Student: The target is NAD(P)H-dependent oxidoreductase from Deltaproteobacteria bacterium, and we are improving a 94-residue minibinder against it.
Target sequence: MIVLALCGSVREPSSTRLAMNTALEAAQAAGAEVRWPSQALSTLPFCDGRRGDYGEAVTTFRAEVASANAILIGSPEYHGAFSGVLKNALDLLEEDALRNKLVAVVATAKGDAGAMNTLNHLRHVVRWMNAWVLPAQVSIPRASERAASGEFDAELTKELAVLGQELVRYGRLLANPSA
Starting binder: HRRRFGGRSAREVIEELIRRARAAADDDDDDDAAALAEFLESIDVDEIDEEEFNRMSPDAFAAYLRFKALELGFDKARFRRKLEQGREWLRSMN

Computed backbone of the complex, before any changes:
Amino acid sequence: MIVLALCGSVREPSSTRLAMNTALEAAQAAGAEVRWPSQALSTLPFCDGRRGDYGEAVTTFRAEVASANAILIGSPEYHGAFSGVLKNALDLLEEDALRNKLVAVVATAKGDAGAMNTLNHLRHVVRWMNAWVLPAQVSIPRASERAASGEFDAELTKELAVLGQELVRYGRLLANPSA
Amino acid sequence: HRRRFGGRSAREVIEELIRRARAAADDDDDDDAAALAEFLESIDVDEIDEEEFNRMSPDAFAAYLRFKALELGFDKARFRRKLEQGREWLRSMN
């Protein structure tokens, strides 16, 4: 079973990437094949509304999405929503790209309020694209501060691990409904 | 003040880790040290933000490298143990 990561943060390192990798480590331990896109999402061309060919980078990206059974999407909260880099990547996908896939979402925020708006916007977009969306999600307030040691505290790490484990468990059920 | 890792850039730190891993692989005929070197050589150091790197302790950078190994497909159990050796090398550069 293949889990693809889509991260809306361009910076490296980042607290969003740490959150995603924490969940993905647990998904891998649960038996998933974890993949990241071969090219940074920030290198993709802007979607201009036309259908079809945007060049080789987009062709490769679309194939990577098509190959995945489940997708973990993570983003920092920028101006109350997920990042423009992530929205552009999603806009470049074709209409049925997420149909029959399971999506989980995680979001990071600088402030104490967390990133619930970003999670709600992510759920709206991926549901519009016909994805199944895992009920579990993680909103991470003060994410950069909490990531400063290179690892999150034990409680948050466990919450992210549960997200990764559930993504694999239910992604397998969706991919093999007769079991 | 930027005195972490003896003032080395992220590139210089990773190059020193590669040198130590290759030396360990040659001296001890250690396949796991060779695998660590291969992983470190695959990192695109130009993608590492130097300002973020300069804020990192040796332990924080070791954690970053552990997760980078997952991202690049090097996540094997024995490889994790060799990253512990790399963490001690990072501390020695600080």
């Amino acid at each position: 079973m293949i889990v693809l990561a889509l991260c809306g943060s361009v910076r490296e390192p980042s607290s969003t990437r740490l959150a995603m990798n924490t969940a993905l480590e647990a998904a891998q331990a649960a038996g998933a094949e974890v993949r990241w896109p071969s090219q940074a999402l920030s290198t993709l061309p802007f979607c201009d509304g036309r259908r079809g060919d945007y060049g080789e980078a987009v062709t490769t990206f679309r194939a990577e999405v098509a190959s995945a059974n489940a997708i973990l999407i993570g983003s920092p909260e920028y101006h109350g929503a997920f990042s423009g880099v992530l929205k552009n990547a999603l806009d470049l996908l074709e209409e049925d790209a997420l149909r029959n896939k399971l999506v989980a979402v995680v979001a990071t925020a600088k402030g104490d309020a967390g990133a619930m708006n970003t999670l709600n916007h992510l759920r709206h977009v991926v549901r519009w694209m016909n994805a199944w969306v895992l009920p579990a999600q993680v909103s991470i307030p003060r994410a950069s501060e909490r990531a400063a040691s290179g690892e999150f505290d034990a409680e948050l790490t466990k919450e992210l691990a549960v997200l990764g484990q559930e993504l694999v468990r239910y992604g397998r059920l969706l991919a093999n409904p007769s079991a | 003040h930027r005195r972490r890792f003896g003032g080395r850039s992220a590139r210089e730190v990773i190059e020193e880790l590669i040198r130590r891993a290759r030396a360990a692989a040659d001296d001890d005929d250690d396949d796991d040290a060779a695998a660590l070197a291969e992983f470190l050589e695959s990192i695109d150091v130009d993608e590492i933000d130097e300002e973020e790197f300069n804020r990192m302790s040796p332990d924080a950078f070791a954690a970053y490298l552990r997760f980078k190994a997952l991202e690049l497909g090097f996540d094997k159990a024995r490889f994790r143990r060799k990253l512990e050796q790399g963490r001690e090398w990072l501390r020695s550069m600080n």
Both the structures and the binding outcomes here are computed, by scoring interfaces that a model built; none of them is measured.

Student: The starting binder is our first parent. Does the double change A63H plus R66M, both on helix 4, impair binding of this binder to the target?

Tutor: Yes, binding is predicted to be impaired, so the parent stays. In the parent, the binder's A63 rests against the target's G150, while R66 forms salt bridges with the target's E25 and E151. The model can't place either new side chain reliably. One likely reason is that methionine has no charge with which to answer those two acids, but the changes came together, so neither can be blamed alone.

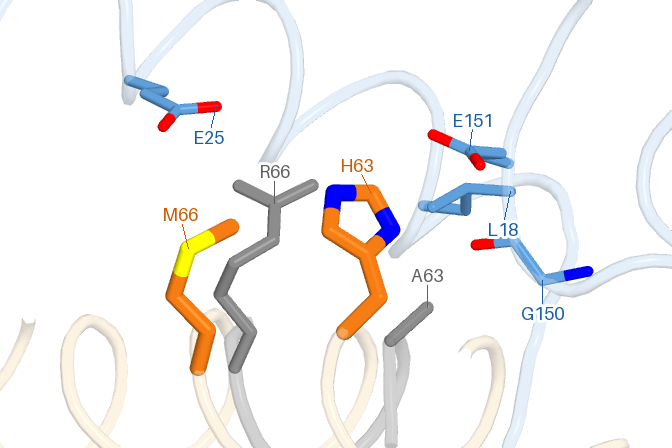
A63H and R66M near the target's L18, E25, G150 and E151, with the old side chains gray, the new ones orange and the target's residues blue. Each close-up shows one of several predicted models, with close polar atoms joined by dashes; only those that persist from model to model count as bonds in the text.

Student: Consider L70H, further along helix 4. Does it raise, lower, or preserve binding to the target?

Tutor: It lowers it, by prediction, and the parent is unchanged. L70 packs against the target's L24 and E25. The position of H70 is too uncertain to read contacts from. Histidine is more polar than leucine, so it is probably a poorer partner for the greasy L24.

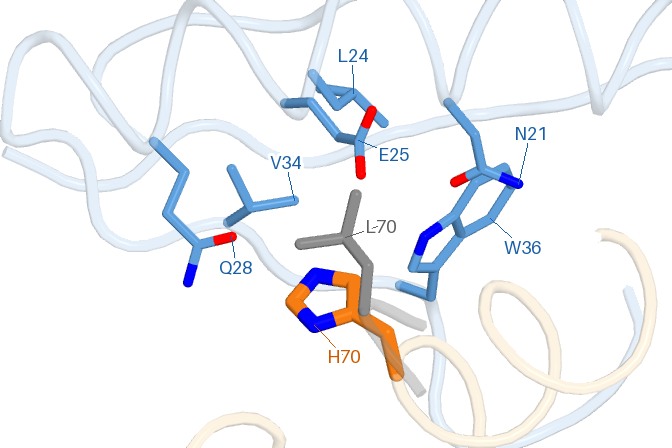
L70H with the target's L24, E25, Q28 and neighboring residues.

Student: Does E71Y cost us anything in binding to the target?

Tutor: Yes, a great deal: the predicted binding falls far below the parent's, which we keep. The binder's E71, on helix 4, makes a salt bridge with the target's R17, hydrogen-bonds to N21 and packs on N21 and W36, though it also sits near the like-charged E12. Tyrosine's placement is unclear, but it carries no negative charge to pair with R17, which probably matters.

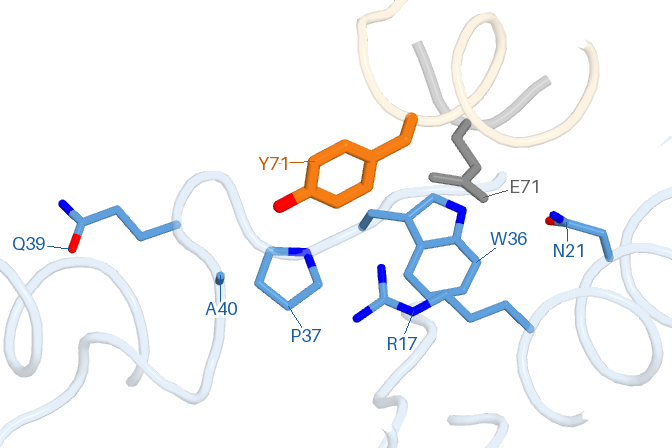
E71Y with the target's R17, N21, W36 and nearby residues.

Student: Does the E47R variant bind the target less well than the parent?

Tutor: No, it is predicted to bind far better, and it becomes the new parent. Position 47 is in a loop, where E47 sat close to the target's E12, acid beside acid. R47 forms a salt bridge with E12, packs on it, and gains a hydrogen bond between the two backbones. The likely reason is charge: a repulsion becomes an attraction. It isn't free, since R47 now lies near the target's R17, and the binder's R66 loses its salt bridge with E151.

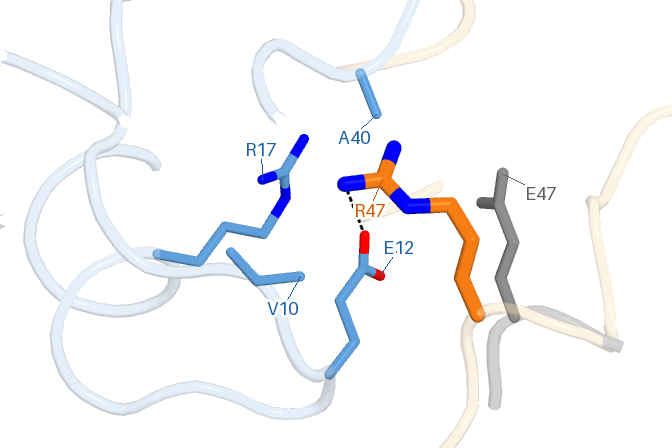
E47R with the target's V10, E12, R17 and A40.

Student: On that new parent, could you give me your verdict on F67H, in helix 4: a help, a hindrance, or neither for binding the target?

Tutor: Neither, really; predicted binding is about the same, so the change isn't carried forward. F67 packs on the target's L18 and N21. H67 keeps N21, gives up L18, and picks up packing and a hydrogen bond with E25. It looks like a trade of greasy contact for polar contact that roughly balances.

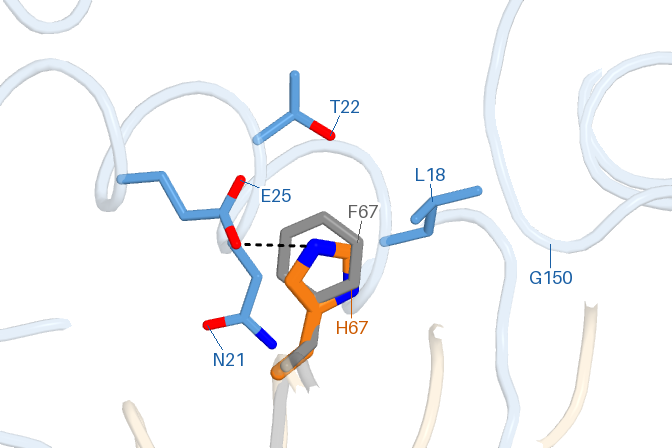
F67H with the target's L18, N21, T22, E25 and G150.

Student: Would A63N be a step backward for this binder?

Tutor: No, a step forward: binding is predicted to improve, and A63N joins E47R in the parent. A63 only touched the target's G150. The side chain of N63 hydrogen-bonds to the backbone of S149 and to E151, while packing on G150 and E151. A small polar side chain probably suits this spot because it can form hydrogen bonds that alanine can't.

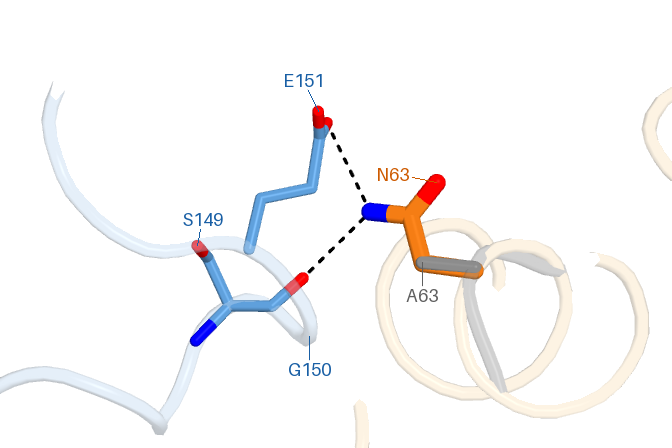
A63N with the target's S149, G150 and E151.

Student: Back to position 71, now in the parent with R47 and N63. Does E71A impair binding of this binder to the target?

Tutor: Yes, severely, according to the prediction, and the parent stands. The alanine retains only a faint contact with the target's W36; the salt bridge with R17 and the hydrogen bond to N21 are gone. Nearby, R47 also loses its packing and backbone hydrogen bond with E12. The loss of both charge and reach is the plausible cause.

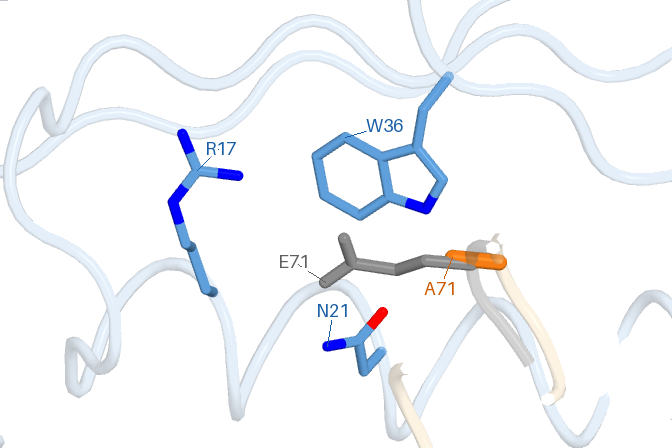
E71A with the target's R17, N21 and W36.

Student: Consider Q85H, on helix 5. Does it raise, lower, or preserve binding to the target?

Tutor: It preserves it, as far as the predictions show, and the parent is kept. Neither Q85 nor H85 has a steady contact with the target, which fits the flat result. A few contacts shift elsewhere: the binder's R80 gains a salt bridge with the target's E25, while R47 loses its backbone hydrogen bond with E12.

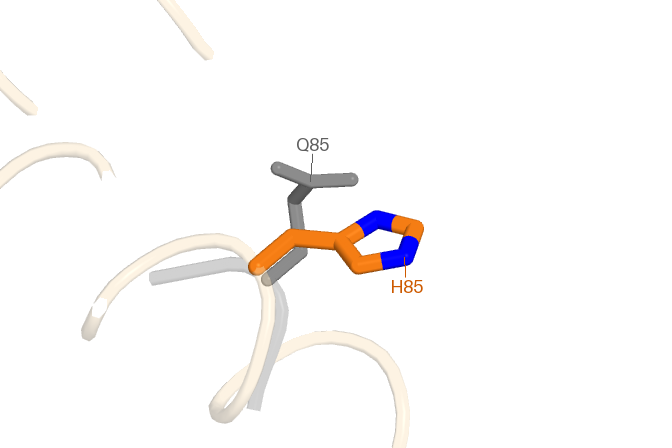
Q85H, with no target residue close enough to be drawn.

Student: E71D keeps the negative charge. Does it cost us anything in binding to the target?

Tutor: Yes, binding is predicted to be far weaker, so E71 remains in the parent. D71 still has its salt bridge with the target's R17 and packs on R17 and W36, with a hydrogen bond to W36. What disappears is the hydrogen bond to N21, along with R47's salt bridge and backbone hydrogen bond to E12. Aspartate is one carbon shorter than glutamate, so charge without the full length seems not to be enough.

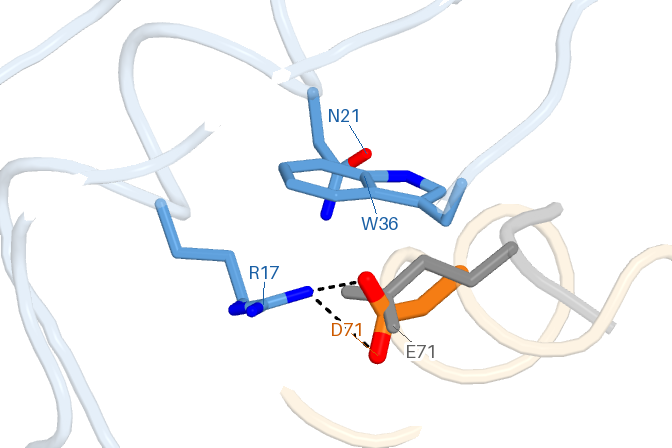
E71D with the target's R17, N21 and W36.

Student: Let's retry F67H, now that N63 is in the parent. Does this variant bind the target less well than the parent?

Tutor: No, just about as well, by prediction, and again it isn't adopted. H67 makes the same exchange as before, losing the target's L18 and gaining packing and a hydrogen bond with E25. This time the binder's N63 loses its hydrogen bond to the backbone of S149, and D75 loses one to Q28. The gains and losses appear to cancel.

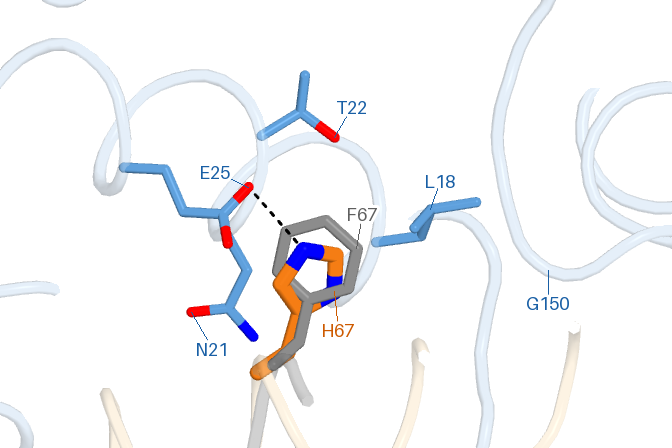
F67H in the parent carrying N63, with the target's L18, N21, T22, E25 and G150.

Student: Could you give me your verdict on K68Q, also on helix 4: a help, a hindrance, or neither for binding the target?

Tutor: A hindrance, and a large one in the predictions; the parent keeps K68. That lysine forms a salt bridge with the target's E12, despite lying near the like-charged R17. Q68 is left with a slight brush against E12. Glutamine is polar but uncharged, so the probable cost is the lost attraction to E12.

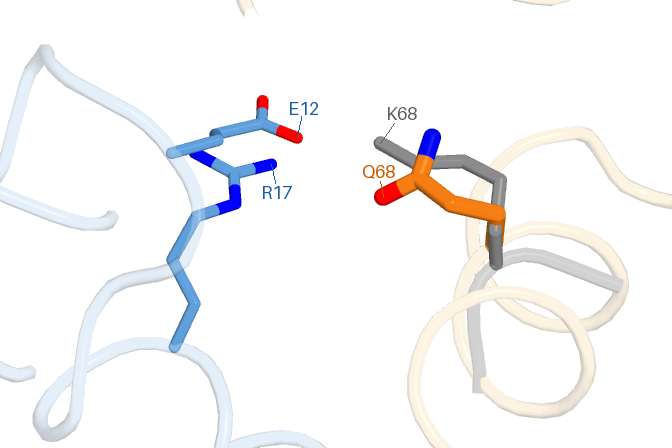
K68Q with the target's E12 and R17.

Student: Would E71Q be a step backward for this binder? It is nearly the same size as glutamate.

Tutor: Yes, binding is predicted to worsen greatly, and the parent doesn't change. Q71 still packs on the target's W36, but the salt bridge with R17 and the hydrogen bond to N21 are both missing. It also removes the like-charge clash with E12, and that relief evidently doesn't compensate. Size without charge seems to fall short too.

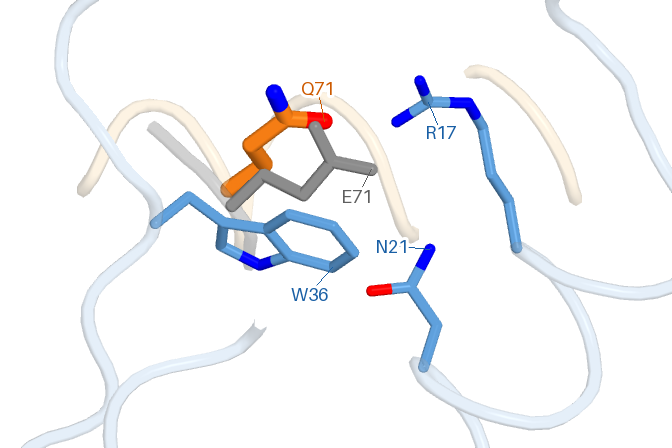
E71Q with the target's R17, N21 and W36.

Student: Does R66F impair binding of this binder to the target?

Tutor: Yes, heavily, in the predictions, so R66 stays in the parent. R66 holds a salt bridge with the target's E25, and F66 merely packs on that residue. An aromatic ring can't neutralize an acid, which is the likely problem. R47 also loses its packing and backbone hydrogen bond with E12.

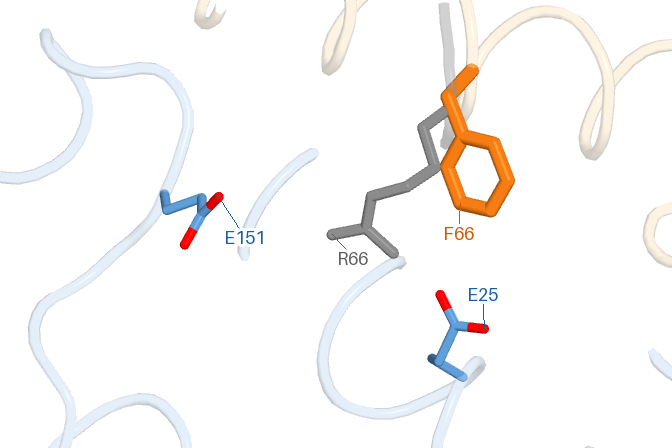
R66F with the target's E25 and E151.

Student: Consider E71K. Does it raise, lower, or preserve binding to the target?

Tutor: It lowers it sharply, by prediction, and the parent holds. The model offers no dependable position for K71, so its contacts can't be read. Still, reversing the charge puts a positive group where E71 had paired with the target's positive R17, and repulsion is a reasonable inference.

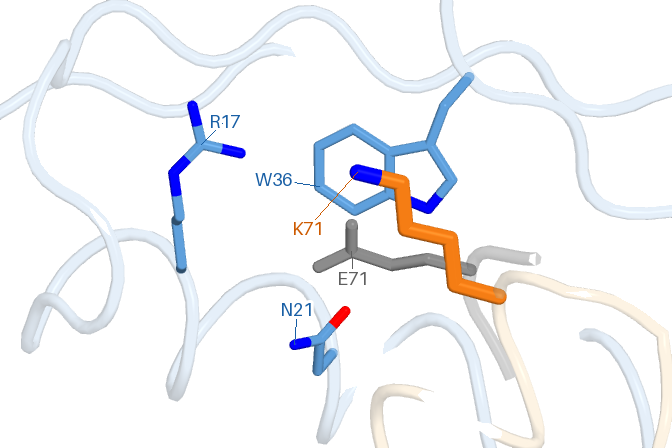
E71K with the target's R17, N21 and W36.

Student: Now a pair on helix 4, F67H with L70F. Does it cost us anything in binding to the target?

Tutor: No, it is predicted to gain binding, and both changes enter the parent. H67 packs on the target's L18 and E151 and hydrogen-bonds to E25 and E151. F70 keeps L70's packing on L24, E25 and Q28 and adds N21, perhaps because its ring offers a larger surface. The binder's R66 also regains its salt bridge with E151. F67H alone was neutral on this same parent, so the gain needs L70F, either by itself or in combination; L70F wasn't tried alone.

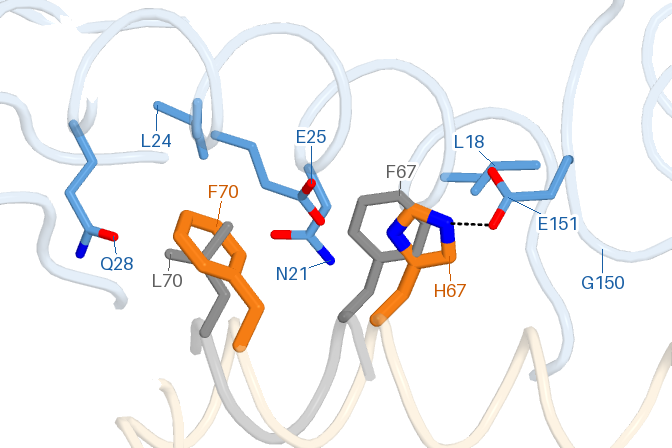
F67H and L70F with the target's L18, N21, L24, E25, Q28, G150 and E151.

Student: Does the S92E variant, near the end of helix 5, bind the target less well than the parent?

Tutor: No, about equally well, by prediction, so the parent is kept. Neither serine nor glutamate at position 92 has a steady contact with the target, which agrees with the lack of effect.

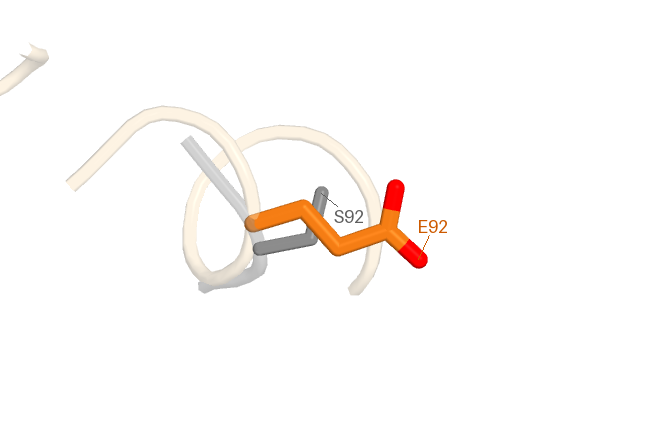
S92E, with no target residue close enough to be drawn.

Student: Could you give me your verdict on F39R plus R91E, on helices 2 and 5: a help, a hindrance, or neither for binding the target?

Tutor: A hindrance, with predicted binding far worse, and the parent survives. None of these side chains, old or new, steadily touches the target, so direct contacts don't explain the result. R47 does lose its salt bridge and backbone hydrogen bond with the target's E12. Putting a charge in place of the greasy F39 may disturb the binder itself, but that is a guess, and the two changes can't be separated.

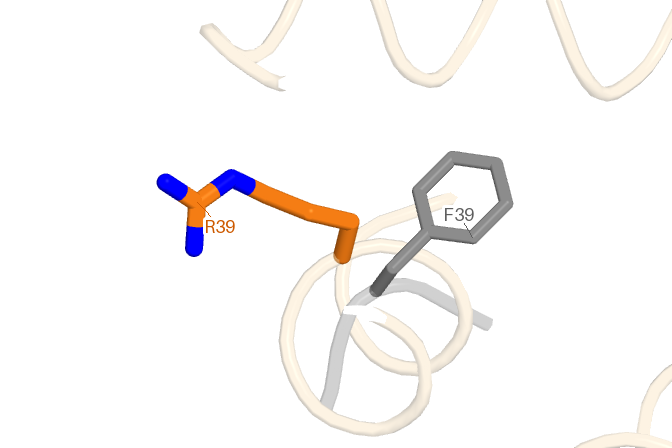
F39R, with no target residue close enough to be drawn.

Student: So which design comes out best?

Tutor: The parent we now hold, with E47R, A63N, F67H and L70F. It is predicted to bind far better than the starting binder.
Best binder: HRRRFGGRSAREVIEELIRRARAAADDDDDDDAAALAEFLESIDVDRIDEEEFNRMSPDAFANYLRHKAFELGFDKARFRRKLEQGREWLRSMN

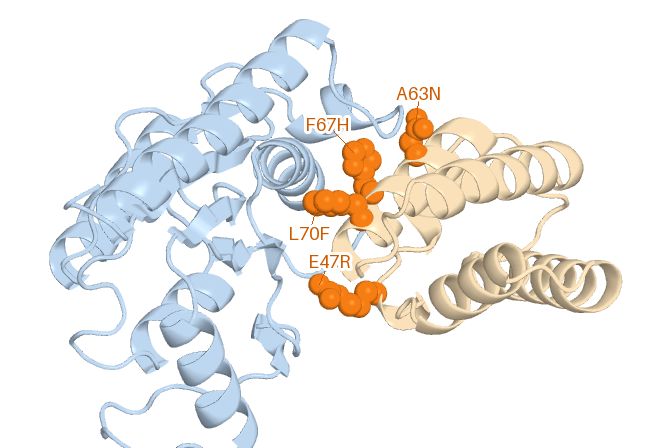
The whole final complex, with the target pale blue, the binder pale orange and the side chains that differ from the start shown as orange spheres.

Student: What does this target want from a binder, then?

Tutor: The predictions favor matching its charges, mostly from helix 4 and the loop at position 47. Near the target's E12 they favor positive side chains: arginine at 47, lysine at 68. Position 66 favors arginine, facing E25 and E151; phenylalanine there fared far worse, and methionine did worse alongside A63H.

Position 71 is the strictest. It wants glutamate, with both its charge and its length, to reach R17 and N21; tyrosine, alanine, aspartate, glutamine and lysine were all predicted to be far worse.

Position 63 favors asparagine, which can hydrogen-bond around S149 and E151. Position 70 wants a greasy side chain against L24: histidine did worse, and phenylalanine looks promising, though it was tested only together with F67H. Position 67 tolerates either phenylalanine or histidine.

What to avoid is an acid at 47, the loss of charge at 66, 68 or 71, and a polar swap at 70. Away from the interface, changes at 85 and 92 made little difference, but the F39R and R91E pair warns that a residue needn't touch the target to matter.